Editing a minibinder against an Imm33 domain protein

A phenylalanine, flanked by valines and a leucine, marks a greasy patch on an otherwise largely acidic site. The site belongs to our target, a bacterial immunity protein Imm33 domain-containing protein.

Target sequence: MSTKSFKIAAENIKPLAPGRGACVATDMITVQGLPVRFMYREAPRDANDSGWAFFSGEETDDYVDDAKNLGVYDVNTIANYDPSIVDYLDAPVGSAFEKPAGNKKFVIAEED

The starting design, a 63-residue minibinder: EEEEEEEESPAWLKEIEEIRRSPPGTVELPADGRVYSKEAVLRVLESFLRFGRRRILRYIRRR

Predicted starting complex, target first:
Amino acid sequence: MSTKSFKIAAENIKPLAPGRGACVATDMITVQGLPVRFMYREAPRDANDSGWAFFSGEETDDYVDDAKNLGVYDVNTIANYDPSIVDYLDAPVGSAFEKPAGNKKFVIAEED
Amino acid sequence: EEEEEEEESPAWLKEIEEIRRSPPGTVELPADGRVYSKEAVLRVLESFLRFGRRRILRYIRRR
Repeated sequence: MSTKSFKIAAENIKPLAPGRGACVATDMITVQGLPVRFMYREAPRDANDSGWAFFSGEETDDYVDDAKNLGVYDVNTIANYDPSIVDYLDAPVGSAFEKPAGNKKFVIAEED
Repeated sequence: EEEEEEEESPAWLKEIEEIRRSPPGTVELPADGRVYSKEAVLRVLESFLRFGRRRILRYIRRR
């Protein structure tokens, strides 16, 4: 079991977005405390999988490919770290959102 | 069409295999104490490797 220094203690996690299942997020959010600036939803694989993944936007290819830099979380946990995601959690499968530099609101991420 | 250069990296494969070898049961998520089945945790990670990793890599390369 990895002992990461999470920015929010487990006893301080509040029910902001409960019951939505598990997701992936990088340590830049939960250990470094950076806000979510990129998130997407893929098809959930079962009832415990929300399909969401959350990123600070500062990650590099090498960072993401190092499994120690990512973790599995309840979606509610990530909502505690950045409540701005909460209004987007009902978005359909396939959705992706990003915050442009200097913006506090997500926009639909451009597809290439 | 997007072609598969998205084979699981050796580091990710190693982590998945370590979880697969652990005893059956539940996994407590350390950030909040939520408990999920081992299978649910594996599915979330495998879904990232198979489908989600390319989404974040595309974002990184574009920005």

All structures and outcomes here are computed rather than measured, with binding predicted from a model's assessment of the interface.

The binder's second helix lies across that phenylalanine, the target's Phe55, while its first helix and two strands reach neighboring surfaces. Each mutant is made from, and compared with, the best design so far, called the baseline. Edited positions are always the binder's, and three-letter names refer to the target unless marked otherwise.

1. Problem: In the second helix, alanine 40 rests on Asn48, arginine 43 touches Arg45 and pairs with Asp46, and phenylalanine 51 meets Glu42 and Arg45. What comes of changing alanine 40 to serine, arginine 43 to asparagine and phenylalanine 51 to tyrosine? Solution: The mutant ranks higher and becomes the baseline. The serine hydrogen-bonds to Asp46 and Asn48, the asparagine bonds to Asp46, and the tyrosine stays against Glu42. Short polar side chains may suit this polar loop, though no edit can be credited alone.

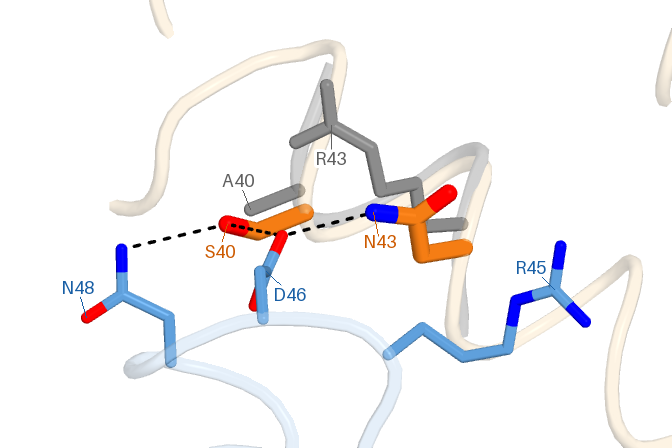
Arginine 43 to asparagine and alanine 40 to serine beside Arg45, Asp46 and Asn48, with old side chains gray, new ones orange and target residues blue. Each close-up shows one of several predicted models, with close polar atoms joined by dashes; a bond that most other predictions lack is treated as absent in the text.

2. Problem: Serine 9 grazes Asp65, alanine 31 sits in a loop against Phe6 and Tyr73, and isoleucine 60 meets Glu59 and Thr60. What if we change serine 9 to lysine, alanine 31 to tryptophan and isoleucine 60 to tyrosine? Solution: Predicted affinity is far lower. The tyrosine hydrogen-bonds to Glu59, but the lysine finds no lasting partner, the new tryptophan trades both aromatic neighbors for Ala10, and binder Trp12 loses its packing. Position 31 may lack room for a large ring.

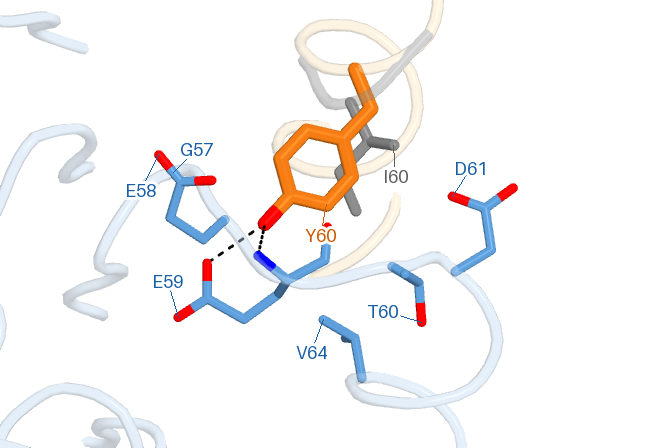
Isoleucine 60 to tyrosine, near the target's Gly57, Glu59 and Thr60.

3. Problem: Tryptophan 12 covers Asp65, Ala67 and Leu70, tyrosine 36 hydrogen-bonds to Gly21, Ala22 and Asp74, and glycine 52 bonds through its backbone to Tyr40. How do tryptophan 12 to valine, tyrosine 36 to glutamine and glycine 52 to phenylalanine fare? Solution: They underperform in silico. The phenylalanine gains packing around Val24 and Trp52, but the valine reaches only Ala67 and the glutamine hardly engages. Losing both hydrogen-bonding rings probably outweighs the gain.

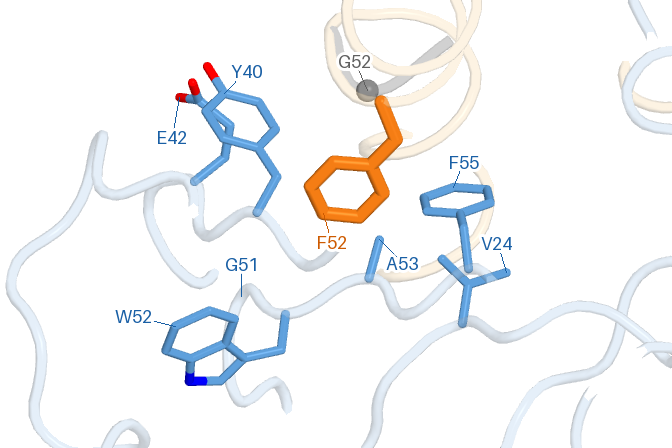
Glycine 52 to phenylalanine, among the target's Val24, Tyr40, Glu42 and Trp52.

4. Problem: Alanine 11 brushes Ala67, phenylalanine 48 fills the patch of Val24, Phe55, Val64 and Leu70, and arginine 58 pairs with Asp112. What follows from alanine 11 to serine, phenylalanine 48 to isoleucine and arginine 58 to methionine? Solution: This mutant ranks lower. The serine bonds to the Ala67 backbone, but the isoleucine misses Val64 and Leu70, and the methionine touches Asp112 without a salt bridge. An underfilled patch is a plausible cause.

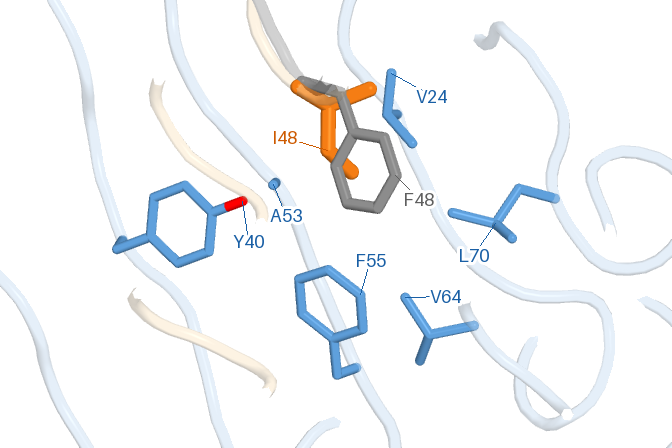
Phenylalanine 48 to isoleucine, with the target's Val24, Phe55, Val64 and Leu70.

5. Problem: Phenylalanine 48 spans that same patch, from Val24 to Leu70. What does phenylalanine 48 to tyrosine do alone? Solution: Predicted affinity is about the same, so the baseline stands. The ring keeps Val24, Phe55 and Leu70 and hydrogen-bonds to the Val64 backbone. That bond may just repay the cost of burying a hydroxyl.

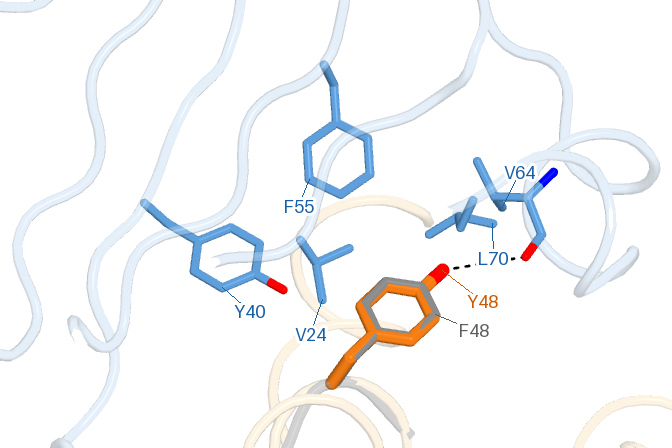
Phenylalanine 48 to tyrosine, with the target's Val24, Phe55, Val64 and Leu70.

6. Problem: In the first helix, tryptophan 12 bonds to the Val64 backbone and lies against Asp65, Ala67 and Leu70. How does tryptophan 12 to histidine compare? Solution: It outperforms the baseline in silico and is carried forward. Histidine makes the same contacts, so they do not explain the gain. Perhaps a smaller, more polar ring is better suited to this acidic edge.

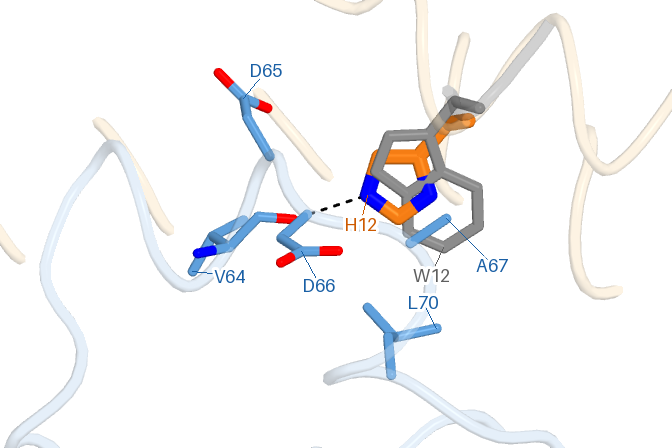
Tryptophan 12 to histidine, beside the target's Val64, Asp65, Ala67 and Leu70.

7. Problem: Alanine 31 touches Phe6 and Tyr73, arginine 58 now pairs with Glu110, and isoleucine 60 meets Glu59 and Thr60. What about alanine 31 to valine, arginine 58 to glutamine and isoleucine 60 to phenylalanine? Solution: The mutant ranks far lower. The valine leaves Tyr73 for Ile13 and Thr77, the glutamine gives up the salt bridge, and the phenylalanine adds Val64. Binder Asp32 loses its bond to Thr77, suggesting that valine disturbs the loop.

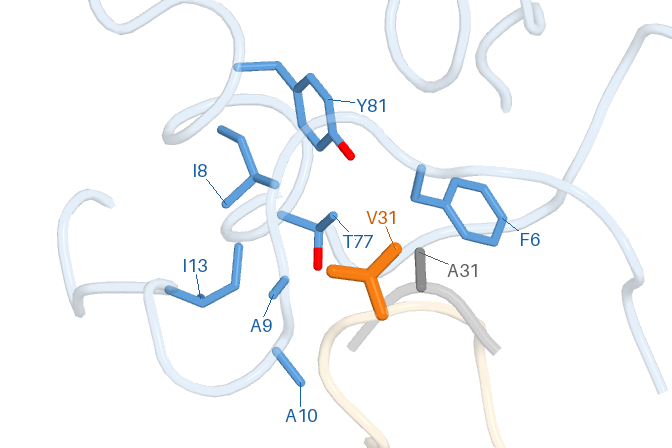
Alanine 31 to valine, near the target's Phe6, Ile13 and Thr77.

8. Problem: Alanine 11 skims Asp65 and Ala67, glutamate 15 rests on Ala67, and serine 47 touches Arg45. What happens with alanine 11 to serine, glutamate 15 to histidine and serine 47 to asparagine? Solution: Predicted affinity is higher, and all three edits join the baseline. The serine bonds to the Ala67 backbone, the histidine keeps Ala67, and the asparagine bonds to Asp49 and the Ala43 backbone. Added hydrogen bonds and less negative charge near an acidic surface may both help.

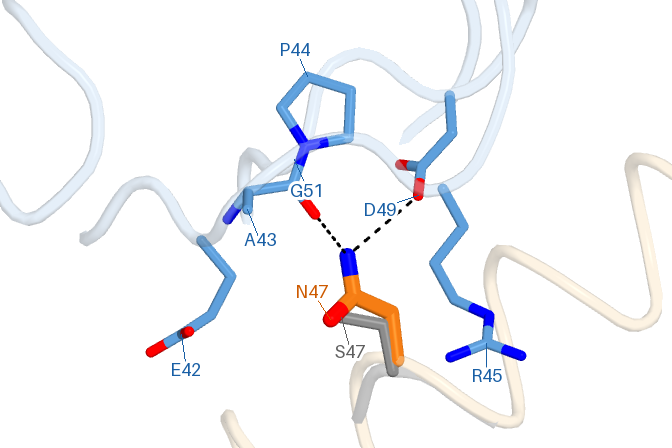
Serine 47 to asparagine, beside the target's Ala43, Arg45 and Asp49.

9. Problem: Aspartate 32 bonds to Thr77, phenylalanine 48 occupies the Phe55 patch, and tyrosine 59 lies on Phe38, Gly57 and Glu98. Where do aspartate 32 to asparagine, phenylalanine 48 to tryptophan and tyrosine 59 to arginine lead? Solution: The mutant underperforms badly in silico. The asparagine moves to Ala10 and Ile13, the tryptophan keeps the patch and bonds to Tyr40, and the arginine pairs with Glu98 but drops Gly57. Binder Ala31 loses Tyr73, so a displaced loop may contribute, but the contacts give no clear cause.

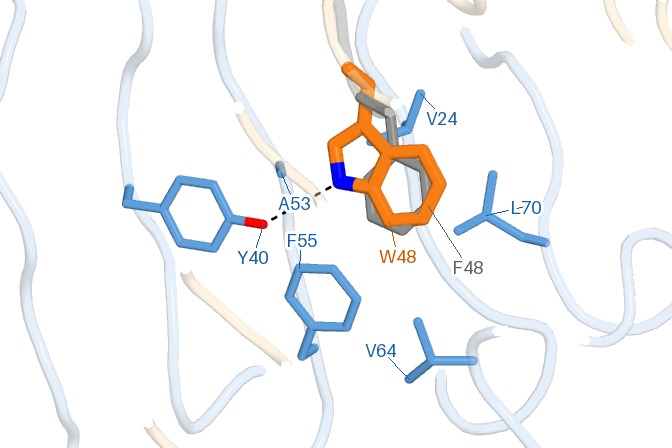
Phenylalanine 48 to tryptophan, with the target's Val24, Tyr40, Phe55 and Leu70.

10. Problem: Serine 40 bonds to Asp46 and Asn48, arginine 55 pairs with Glu42 and Glu110, and arginine 61 pairs with Asp61. What is the effect of serine 40 to histidine, arginine 55 to tyrosine and arginine 61 to tyrosine? Solution: Predicted affinity is much lower. The histidine loses the Asp46 bond, and the tyrosines offer Glu42 and Asp61 hydrogen bonds in place of salt bridges. These carboxylates probably prefer positively charged partners.

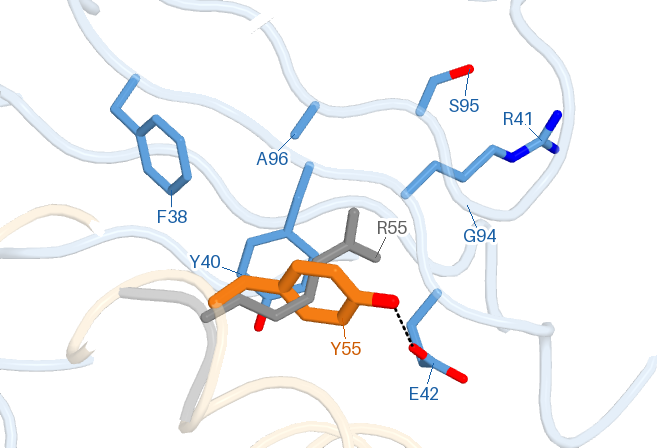
Arginine 55 to tyrosine, near the target's Phe38, Tyr40, Glu42 and Gly94.

11. Problem: Glutamate 18, in the first helix, has no lasting contact with the target. Does glutamate 18 to arginine matter? Solution: The ranking barely moves, and the edit is not kept. Arginine finds no partner either, so the reversed charge is probably too distant to count.

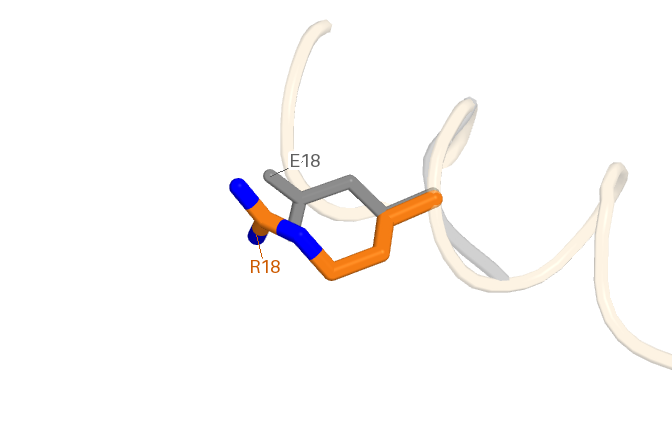
Glutamate 18 to arginine, with no target residue close enough to draw.

12. Problem: Glutamate 7, in the binder's acidic opening stretch, has no regular partner. What does glutamate 7 to lysine bring? Solution: Predicted affinity is essentially unchanged, and the baseline stays. The lysine also remains unengaged, suggesting that positive charge needs a nearby partner to help.

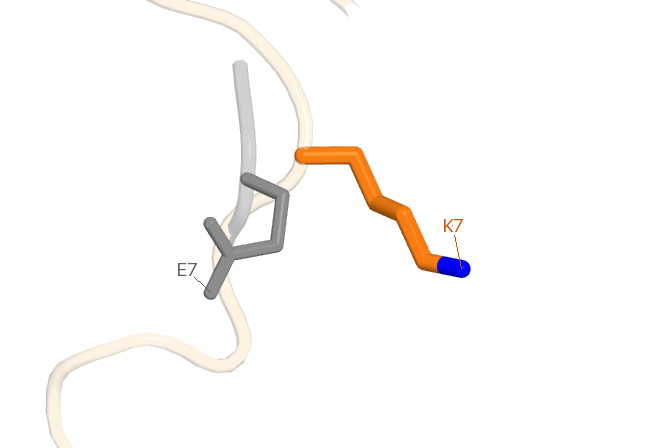
Glutamate 7 to lysine, with no target residue in drawing range.

13. Problem: Leucine 29, on the first strand, lies against Val72 and Tyr73, alanine 31 meets Phe6 and Tyr73, and leucine 57 touches Asp61. How do leucine 29 to aspartate, alanine 31 to valine and leucine 57 to isoleucine perform? Solution: Together they rank far lower. The aspartate bonds to Thr77 and the Asp74 backbone but leaves Val72, the valine adds Ile13 and Thr77, and the isoleucine keeps Asp61. Negative charge beside Asp74, or crowding at position 31, could be responsible.

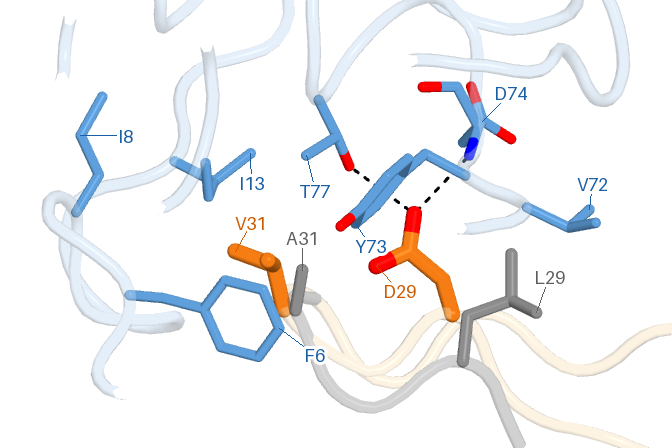
Alanine 31 to valine and leucine 29 to aspartate, near the target's Phe6, Tyr73, Asp74 and Thr77.

14. Problem: Arginine 50 sits in the second helix without a consistent target contact. What about arginine 50 to tyrosine? Solution: The mutant performs about equally in silico and is set aside. The tyrosine stays unpartnered, probably facing away from the site, and a new salt bridge from binder Arg58 to Asp112 brings no evident benefit.

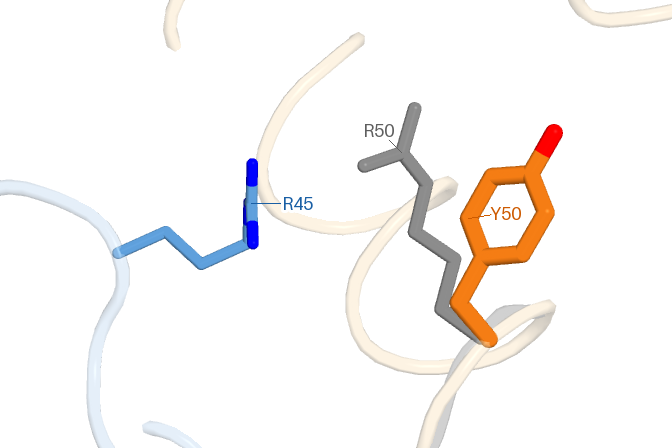
Arginine 50 to tyrosine, with the target's Arg45.

15. Problem: Tyrosine 36 bonds to Gly21 and Asp74, valine 44 nestles among Ala22, Cys23, Asp49 and Val72, and arginine 50 is free. What results from tyrosine 36 to asparagine, valine 44 to tyrosine and arginine 50 to glutamate? Solution: Predicted affinity is far lower. Neither the asparagine nor the glutamate holds a contact, and although the new tyrosine bonds to Ala22 and Asp49, the binder shifts on the target. A lost anchor at 36 and excess bulk at 44 are likely contributors.

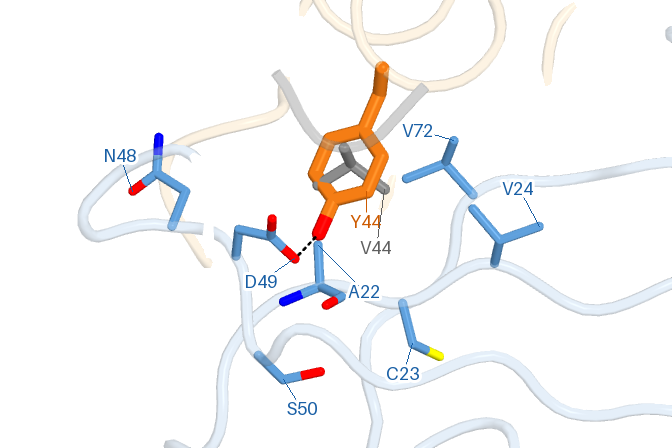
Valine 44 to tyrosine, among the target's Ala22, Val24, Asp49 and Val72.

16. Problem: Lysine 14 has no stable partner, arginine 34 pairs with Asp74, and tyrosine 59 covers Phe38, Gly57 and Glu98. What if we change lysine 14 to arginine, arginine 34 to valine and tyrosine 59 to tryptophan? Solution: The mutant ranks about level, leaving the baseline in place. Position 14 stays free, the valine touches Asp74, and the tryptophan keeps the packing while bonding to Glu98. The lost salt bridge is perhaps dispensable, or offset by that bond.

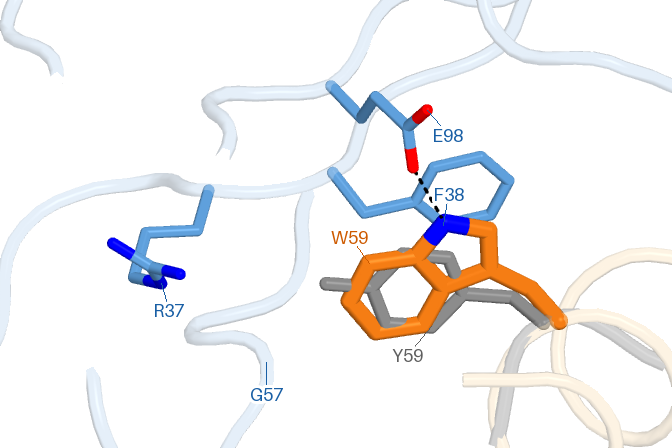
Tyrosine 59 to tryptophan, beside the target's Phe38, Gly57 and Glu98.

17. Problem: Glutamate 6, near the binder's start, makes no persistent contact. Does glutamate 6 to asparagine change anything? Solution: Predicted affinity holds steady, and the edit is dropped. The asparagine is equally unengaged, consistent with a position outside the interface.

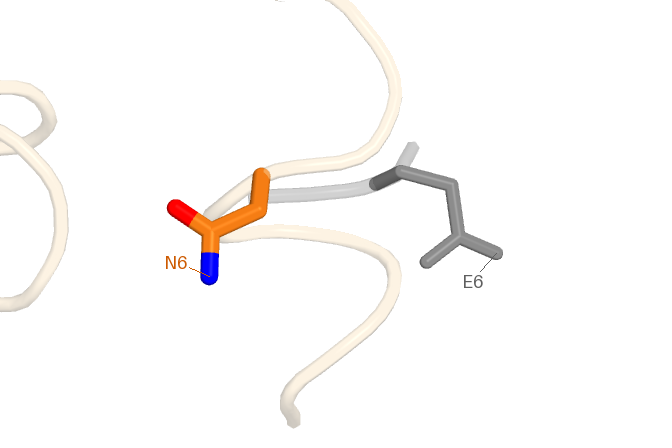
Glutamate 6 to asparagine, with the old binder laid onto the new pose and no target residue near enough to draw.

18. Problem: Arginine 34 pairs with Asp74, arginine 50 is free, and isoleucine 56 sits against Phe38, Phe55 and Val64. How do arginine 34 to alanine, arginine 50 to proline and isoleucine 56 to methionine fare? Solution: They underperform by a wide margin in silico. The alanine loses the salt bridge, the methionine swaps Val64 for Glu59, and binder Arg55 loses Arg41 and Glu110. The proline has no partner, but it lacks a backbone NH and may distort the helix where tyrosine is tolerated.

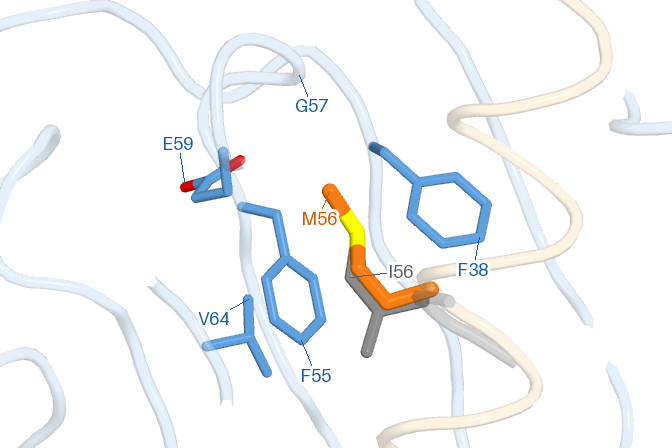
Isoleucine 56 to methionine, among the target's Phe38, Phe55, Glu59 and Val64.

19. Problem: Valine 44 fits between Ala22, Cys23, Asp49 and Val72. What does valine 44 to tryptophan do alone? Solution: It ranks far lower. The ring leaves Cys23 and reaches Asp46 and Asn48, while binder Ser9 and Ser11 lose contact with Asp65 and Asp66. The same distant losses accompany tyrosine here, suggesting that bulk levers the binder out of place.

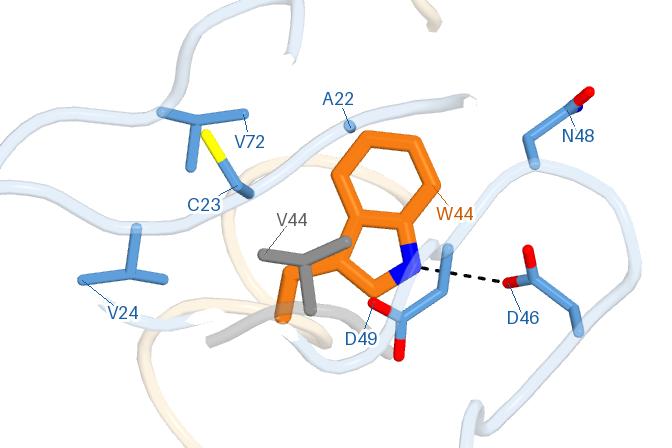
Valine 44 to tryptophan, among the target's Ala22, Cys23, Asp46 and Val72.

The best design is mutant 8, which ranks far higher than the start. It carries alanine 11 to serine, tryptophan 12 to histidine, glutamate 15 to histidine, alanine 40 to serine, arginine 43 to asparagine, serine 47 to asparagine and phenylalanine 51 to tyrosine.

Final sequence: EEEEEEEESPSHLKHIEEIRRSPPGTVELPADGRVYSKESVLNVLENFLRYGRRRILRYIRRR

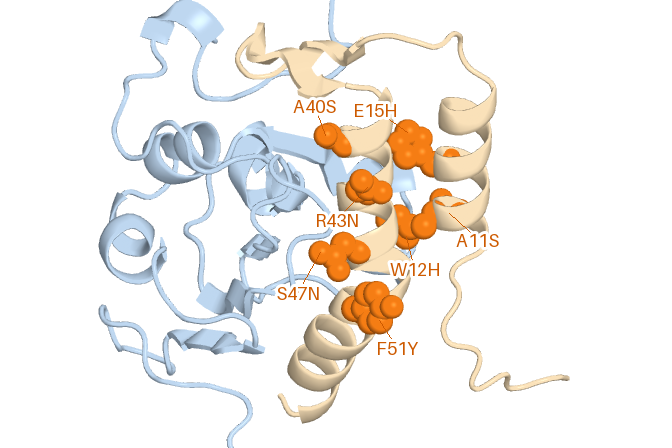
The final complex, with the target pale blue, the binder pale orange and side chains that differ from the start as orange spheres.

What does this target want? The predictions favor a second helix with a closely fitted hydrophobic face: a compact valine at binder position 44, phenylalanine or tyrosine at 48, and isoleucine at 56, the last two against Phe55. Around it, they favor short hydrogen-bonding side chains at 40, 43 and 47 for the loop bearing Asp46 and Asp49, arginines at 55 and 61 for the acidic rim, and an aromatic ring at 59. Beyond that helix, they favor histidine at 12, leucine at 29, a small alanine at 31 and tyrosine at 36.

The clearest thing to avoid is a large ring at 44. Enlarging 31, shortening 36, removing the charges at 55 and 61, and putting proline in the second helix all accompany lower predicted affinity, though each comes with other edits and is less certain. Changing charge away from the interface, at 6, 7 or 18, makes little predicted difference.